Interviewer: How does an antibody grip a helix that offers little more than small alanines and exposed backbone between a few charged and polar side chains? That is the problem on this polyketide synthase dehydratase domain-containing protein from Gammaproteobacteria.

The target sequence is: MRFSIPPDHPSLPGHFPGRPVVPGVVVLEHVVAAIEALHGALPPLRLPQVKFVQPLLPGQEAEIVLDAQPAARRWRFRVLRGDVLVANGEVVAREVAA

The starting antibody Fv is: VH: QVQLTESGPGLVAPSQSLSITCTVSGFLRNLRVLHWVRQPPGKGLEWLVVIPGYGPFSYNSALKSRLSISKDNSKSQVFLKMNSLQTDDTAMYYCARLYPLDYWGQGTTLTVSS VL: DIELTQSPATLSVTPGDSVSLSCRASQSISSFLHWYQQKSHESPRLLIKYASELNSGIPSRFSGSGSGTDFTLSINSVETEDFGMYFCQQSRQLPITFGGGTKLEIK

Structure prediction before any mutation:
């Protein structure tokens, strides 16, 4: 599950002038999209733990690795740039009342 | 009931482009998590693309350069566009939810022939 | 990409027989495997999800087992309505992939 953010992406102006860095929310959008693509439409998601370890620059390819526990409605994720950990955390789907 | 209905041009010449429409009716009002899947005559199923409820689309990498997806939520429609058609693009095209609760359209046949 | 290899390609049986269909993944997919049935001139329908969970409305003569790379769809006492194609599909990672199918036909 790979992605890269193009240099002209709308999220980059203002983040940061002269030194564009992919915003953390854009990285998380891709994580959530990968989960929904694989596991279908889910109830609203929570991110109880998210850690951004290294920056992701425009044009760099990143890979999303999921460790899914669908019965518990939990997905652990890592976002990798080659061997470098960019971000990791956990996504949890809320329970839908019966 | 949720219903998915595909519509398309039927017959197209090689090297041309097509647009196939999936229309959603019933309880699935948001076009959350739909797939396009095709099946050549007498053959197996090939996944093309998934449209998630949130975030970017994911494509079959072998076809990504020829595929374009758009949606119109006000009309409950998803559009599959494919260019540079070849005879091996001849197939039944489905829009679907695959799992954990599946919904399939009836499919629409595309024939690519001179 | 994760390749799914289904065997046998064709299985000829008499109604009342019990059968097993195999799906083998090129790498571990945990339990993220689903089974579909496609009858002649029909769209596919989901039979088994997550390797072993019977989909709503599917007869209990269908069951699934396996984890990792080796998966089995079992039909206990085949009925005439069961003849058709069976496909496995993995959801462990993108791209989503299907097996080549097993044709269940009357002997």

Designer: Every effect here is judged from a computed structure, and nothing is measured. HC and LC mean the antibody's heavy and light chains, each numbered sequentially. At the start, the HC loops lie along the target helix from Glu29 to His39, while the LC reaches its end and the neighbouring Met1 and Pro70.

Interviewer: Does the LC I96V variant lose affinity for the target?

Designer: Yes, it is predicted to. LC Ile96, in CDR-L3, has no stable contact with the target, yet removing one methyl group leaves the model unsure of the pose. The contacts don't explain this.

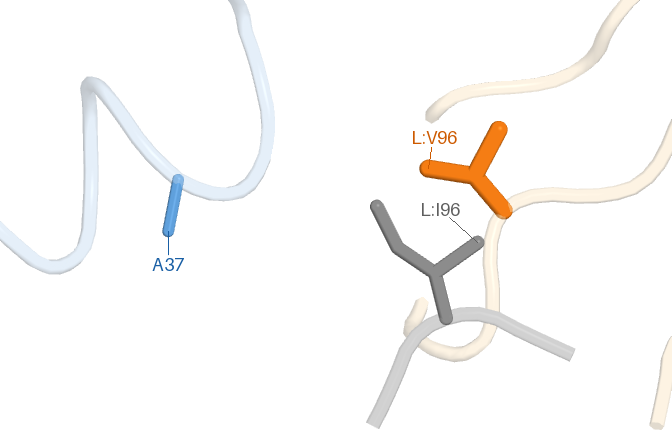
LC I96V near target Ala37, with the old side chain in gray, the new one in orange and the target in blue. Each close-up shows one of several predicted models, with close polar atoms joined by dashes; only those that persist from model to model count as bonds in the text.

Interviewer: True or false: HC L31S + HC P100G + LC R92N would boost affinity.

Designer: False; predicted affinity stays about level. Neither HC position holds the target before or after. In CDR-L3, LC Arg92 hydrogen-bonds to the backbone of target Leu66, whereas Asn only grazes target Leu38. LC Ser91 gains a bond to the Leu38 backbone, perhaps offsetting the loss. The starting design stays.

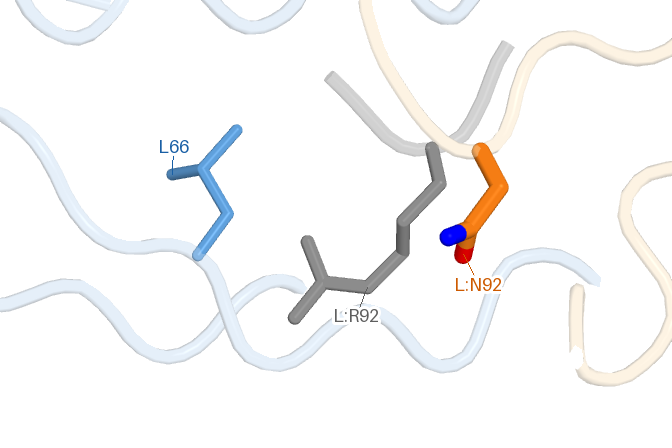
LC R92N with target Leu66.

Interviewer: What does HC V33D + HC V50I + HC R97K do to binding?

Designer: Decline, as predicted, with no reliable pose. HC Val33 in CDR-H1 rests against target Glu36, Gly40 and Ala41, HC Val50 covers target Ala37, and HC Arg97 brushes Ala41. Placing Asp beside a glutamate could cause repulsion, but the three changes cannot be separated.

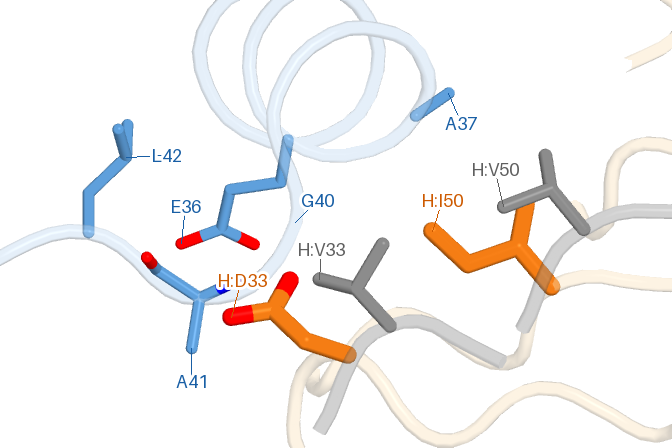
HC V33D + HC V50I with target Glu36, Ala37, Gly40, Ala41 and Leu42.

Interviewer: If HC G53S were the only difference, would binding remain the same?

Designer: No, it is expected to increase. HC Gly53, in CDR-H2, hydrogen-bonds to target Glu36 through its backbone. Ser keeps that bond and adds a second through its side chain. A small hydroxyl donor suits a carboxylate, which probably explains the gain. This becomes the best design so far.

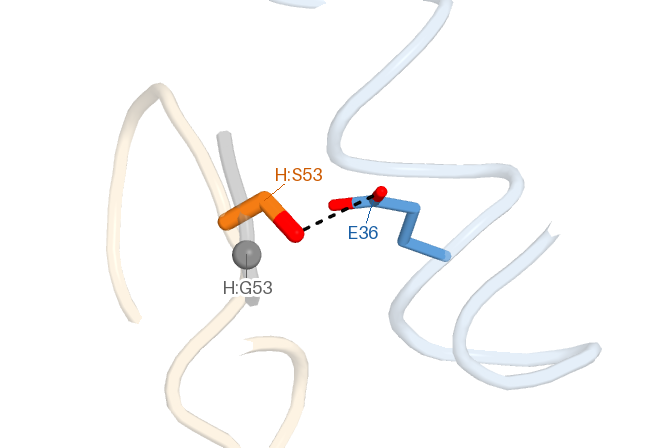
HC G53S with target Glu36.

Interviewer: Is binding preserved, improved or reduced following HC R32F?

Designer: Reduced, in the prediction. HC Arg32, in CDR-H1, forms a salt bridge with target Glu36, lies against Ala41 and hydrogen-bonds to the Leu42 backbone. Phe has neither charge nor a side-chain donor, and makes no lasting contact. HC Tyr54 picks up packing on target Glu29, apparently too little to compensate.

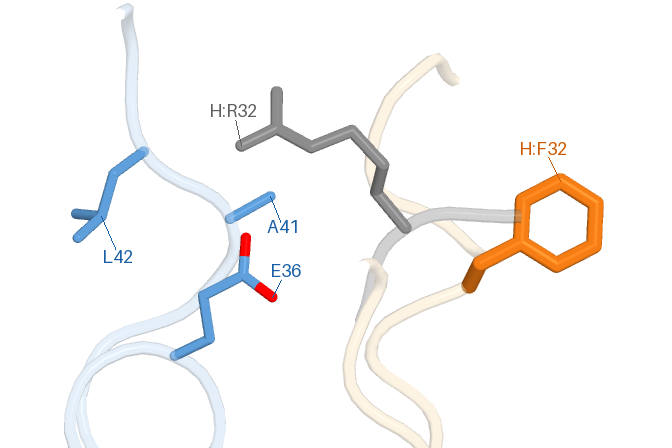
HC R32F with target Glu36, Ala41 and Leu42.

Interviewer: Does HC V50N + HC Y54W + HC Y99S cost affinity?

Designer: Yes, the predicted loss is large, and the pose becomes uncertain. HC Tyr99, in CDR-H3, hydrogen-bonds to the backbone of target Leu38 and packs against Leu38 and His39, which Ser is probably too short to reach. Asn puts a polar group where HC Val50 covers target Ala37, and Trp enlarges HC Tyr54, which only skims target Ala33 and Glu36. Any of these may contribute.

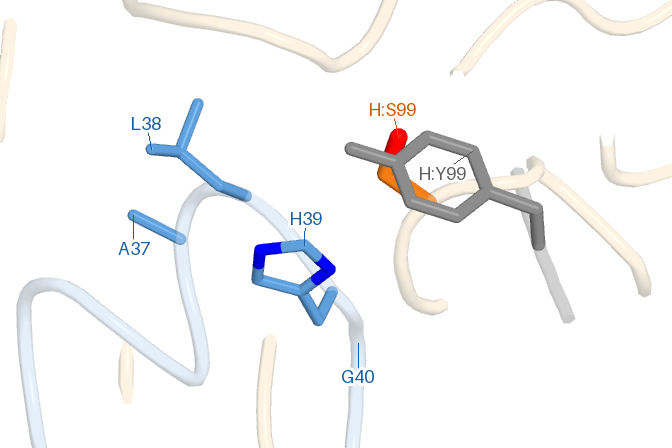
HC Y99S laid onto the earlier design's pose, with target Ala37, Leu38, His39 and Gly40.

Interviewer: True or false: HC Y99F + LC Y50I + LC I96F would strengthen binding.

Designer: False; predicted affinity drops sharply, and no dependable pose emerges. Phe lacks the hydroxyl that HC Tyr99 offers the target Leu38 backbone. LC Tyr50, in CDR-L2, gives up the ring that lies on target Pro70, and LC Ile96 grows where it just reaches target Ala37. Both variants lacking Tyr99 fare badly, though neither isolates it.

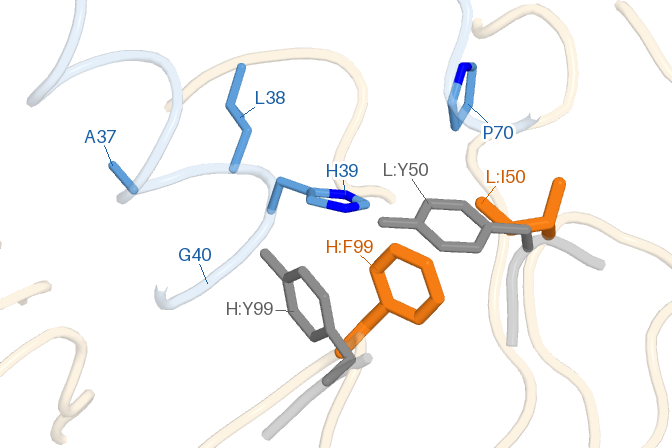
HC Y99F + LC Y50I with target Ala37, Leu38, His39, Gly40 and Pro70.

Interviewer: Give me a verdict on the effect of HC S53F.

Designer: Decline, and a steep one in the model, which no longer settles on a pose. Phe removes the hydroxyl that bonds to target Glu36. Gly also lacks it and does better than Phe, so a bulky ring crowding the carboxylate is probably part of the trouble.

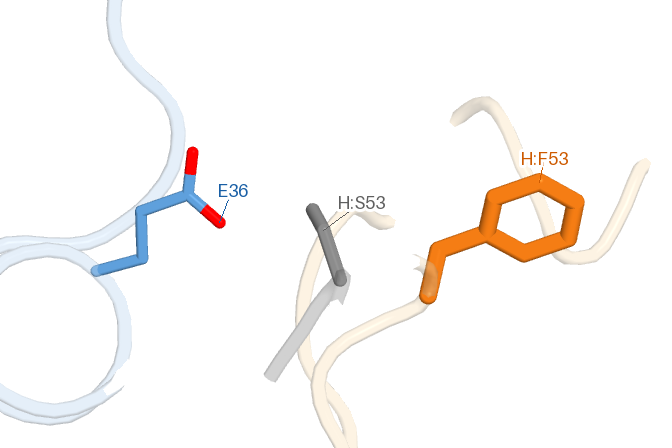
HC S53F with target Glu36.

Interviewer: With HC V33A + HC Y54L + HC P56I, would binding stay the same?

Designer: No, it is predicted to decrease, with the placement in doubt. Ala offers less surface than HC Val33 to target Glu36, Gly40 and Ala41. In CDR-H2, Leu replaces the lightly touching Tyr54, and Ile replaces Pro56, which sits on target His30 and Ala33. No single change can be blamed.

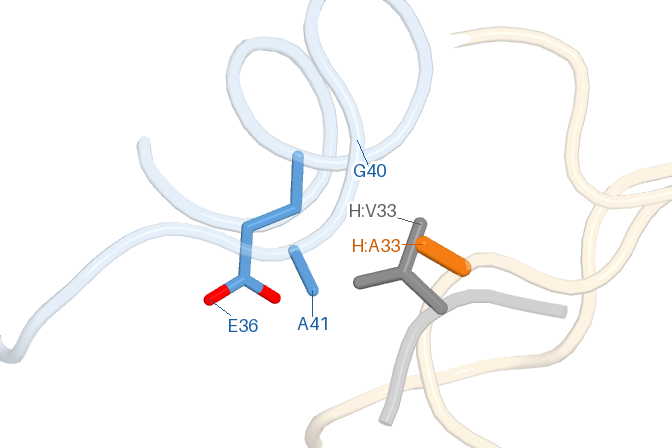
HC V33A with target Glu36, Gly40 and Ala41.

Interviewer: Is binding preserved, improved or reduced by HC V33P + LC Y50F + LC I96A?

Designer: Greatly reduced, by prediction, and without a trustworthy pose. Pro removes a backbone NH at HC position 33 and may distort the loop facing target Glu36. LC Tyr50 loses its hydroxyl beside target Pro70, and LC Ile96 shrinks near target Ala37. Their shares of the loss are unknown.

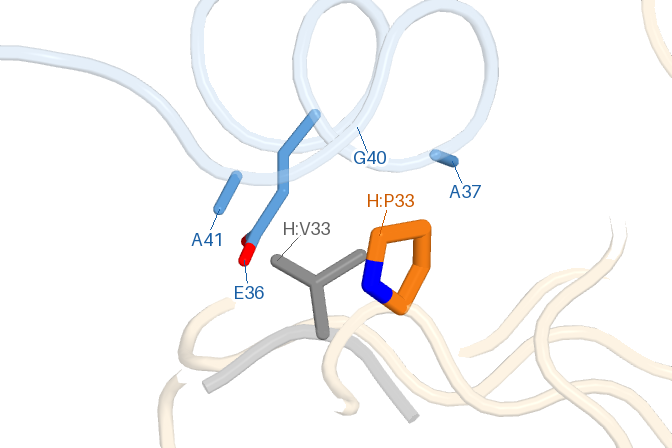
HC V33P with target Glu36, Ala37, Gly40 and Ala41.

Interviewer: Does the LC L94W variant lose affinity?

Designer: Yes, heavily, according to the model, which cannot place it with confidence. LC Leu94, in CDR-L3, nestles among target Met1, Ala37 and Leu38. Trp is hydrophobic too, but its broad, rigid ring is probably too large for that space.

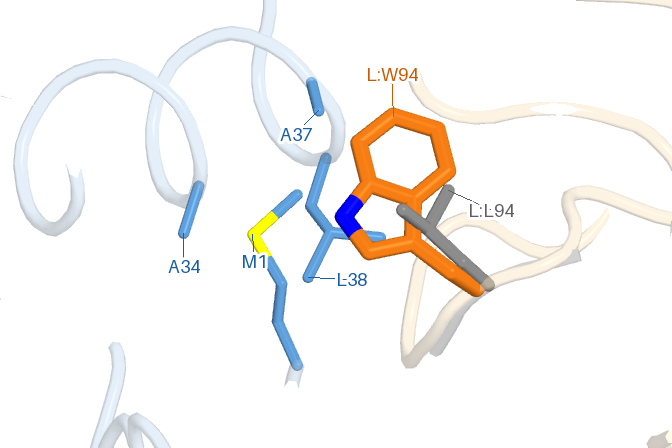
LC L94W laid onto the earlier design's pose, with target Met1, Ala34, Ala37 and Leu38.

Interviewer: True or false: LC R92V would raise affinity.

Designer: False; computed affinity goes down and the pose is unresolved. In the best design so far, LC Arg92 only grazes target Leu38, so lost contacts explain little. Asn was tolerated alongside other changes, so this position may prefer a polar residue to a branched, nonpolar one.

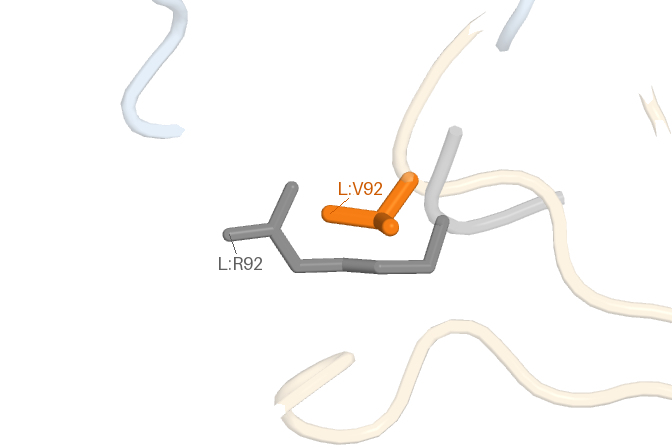
LC R92V, with no target residue near enough to be drawn.

Interviewer: And a verdict on HC V33I?

Designer: Decline, in the prediction, with no clear pose. Ile adds just one carbon where HC Val33 meets target Glu36, Gly40 and Ala41. Together with the variants carrying Asp, Ala and Pro, this suggests a close fit for Val, though only Ile is tested alone.

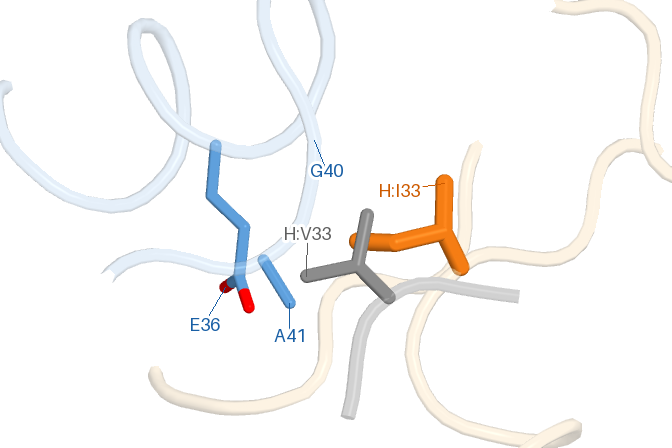
HC V33I with target Glu36, Gly40 and Ala41.

Interviewer: If HC Y54W were the only difference, would binding be unchanged?

Designer: No, it is expected to weaken, and the pose is uncertain. HC Tyr54 touches target Ala33 and Glu36 only lightly, so the contacts give no clear reason. The loss is smaller than when this change came with HC V50N + HC Y99S, suggesting that pair did additional harm.

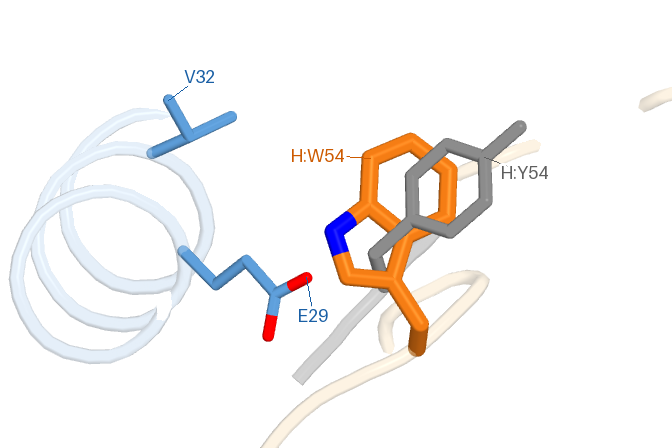
HC Y54W laid onto the earlier design's pose, with target Glu29 and Val32.

Interviewer: Is binding preserved, improved or reduced following HC P52A + HC P56L + LC R92S?

Designer: Improved, by prediction, and the pose shifts. HC Pro56 covered target His30 and Ala33; Leu keeps both and adds Met1, Phe3 and Ala34, a largely nonpolar patch. HC Pro52 lay on Ala33, whereas Ala just brushes Met1 and Ala37. LC Ser92 lightly touches target Leu38, as Arg did, and also His39.

HC Tyr54 now packs against target His30 and Ala33, and HC Val33 trades Glu36 for Ala37. HC Arg32 loses its contacts with Ala41 and Leu42. Removing two prolines may let CDR-H2 settle differently, and Leu56 is a plausible contributor, but the credit belongs to the set. All three changes enter the best design so far.

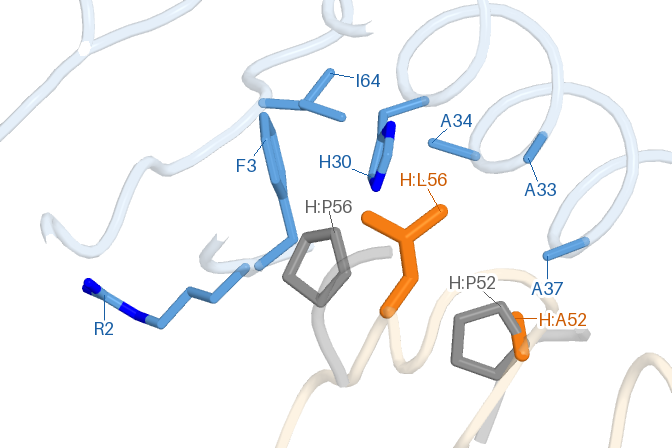
HC P56L + HC P52A, with the old binder laid onto the new pose, near target Phe3, His30, Ala33, Ala34 and Ala37.

Interviewer: Does the LC S91N variant lose affinity?

Designer: No, it is predicted to gain. LC Ser91, in CDR-L3, hydrogen-bonds through its backbone to target His39. Asn keeps that bond and adds one to the Leu38 backbone. HC Tyr99 also gains a bond to the target Ala37 backbone, and the LC Ser92 backbone gains one to His39. A helix end exposes carbonyls, which the longer amide probably reaches more easily. The change is kept.

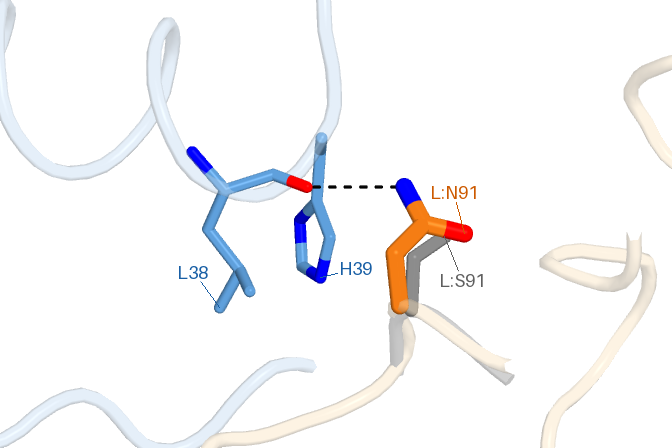
LC S91N with target Leu38 and His39.

Interviewer: Which design comes out best overall?

Designer: The one carrying HC P52A + HC G53S + HC P56L + LC S91N + LC R92S. Its predicted binding is far better than the start's, though the modelled interface is only moderately confident.

Its sequence is: VH: QVQLTESGPGLVAPSQSLSITCTVSGFLRNLRVLHWVRQPPGKGLEWLVVIASYGLFSYNSALKSRLSISKDNSKSQVFLKMNSLQTDDTAMYYCARLYPLDYWGQGTTLTVSS VL: DIELTQSPATLSVTPGDSVSLSCRASQSISSFLHWYQQKSHESPRLLIKYASELNSGIPSRFSGSGSGTDFTLSINSVETEDFGMYFCQQNSQLPITFGGGTKLEIK

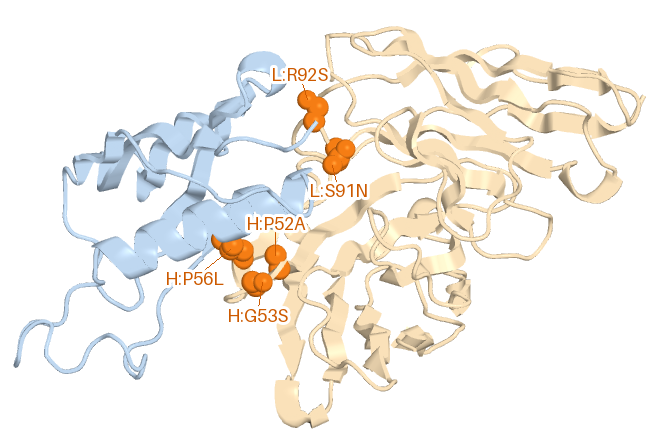
The whole final complex, with the target in pale blue, the binder in pale orange and the side chains that differ from the start as orange spheres.

Interviewer: So what does this target want from a binder?

Designer: The predictions favor hydrogen bonds around the helix end at target Ala37, Leu38 and His39, supplied by HC Tyr99 and LC Tyr50, Asn91 and Ser92. They favor a positive charge at HC position 32, opposite target Glu36. HC position 53 does best with a small residue, although the Ser bonds to Glu36 are not among the final design's main contacts.

The nonpolar surface suits moderately sized aliphatic side chains: HC Leu56 over target Met1, Phe3 and the helix alanines, HC Val33 on Ala37, and LC Leu94 on Met1 and Leu38. Around them, HC Tyr54 lies along the helix, HC Phe57 pairs its backbone with target Arg2, and LC Phe32 covers target His39 and Pro70.

The predictions disfavor extra bulk at HC positions 33, 53 and 54 and LC position 94, Phe in place of HC Arg32, and Val at LC positions 92 and 96, even though those two touch the target very little.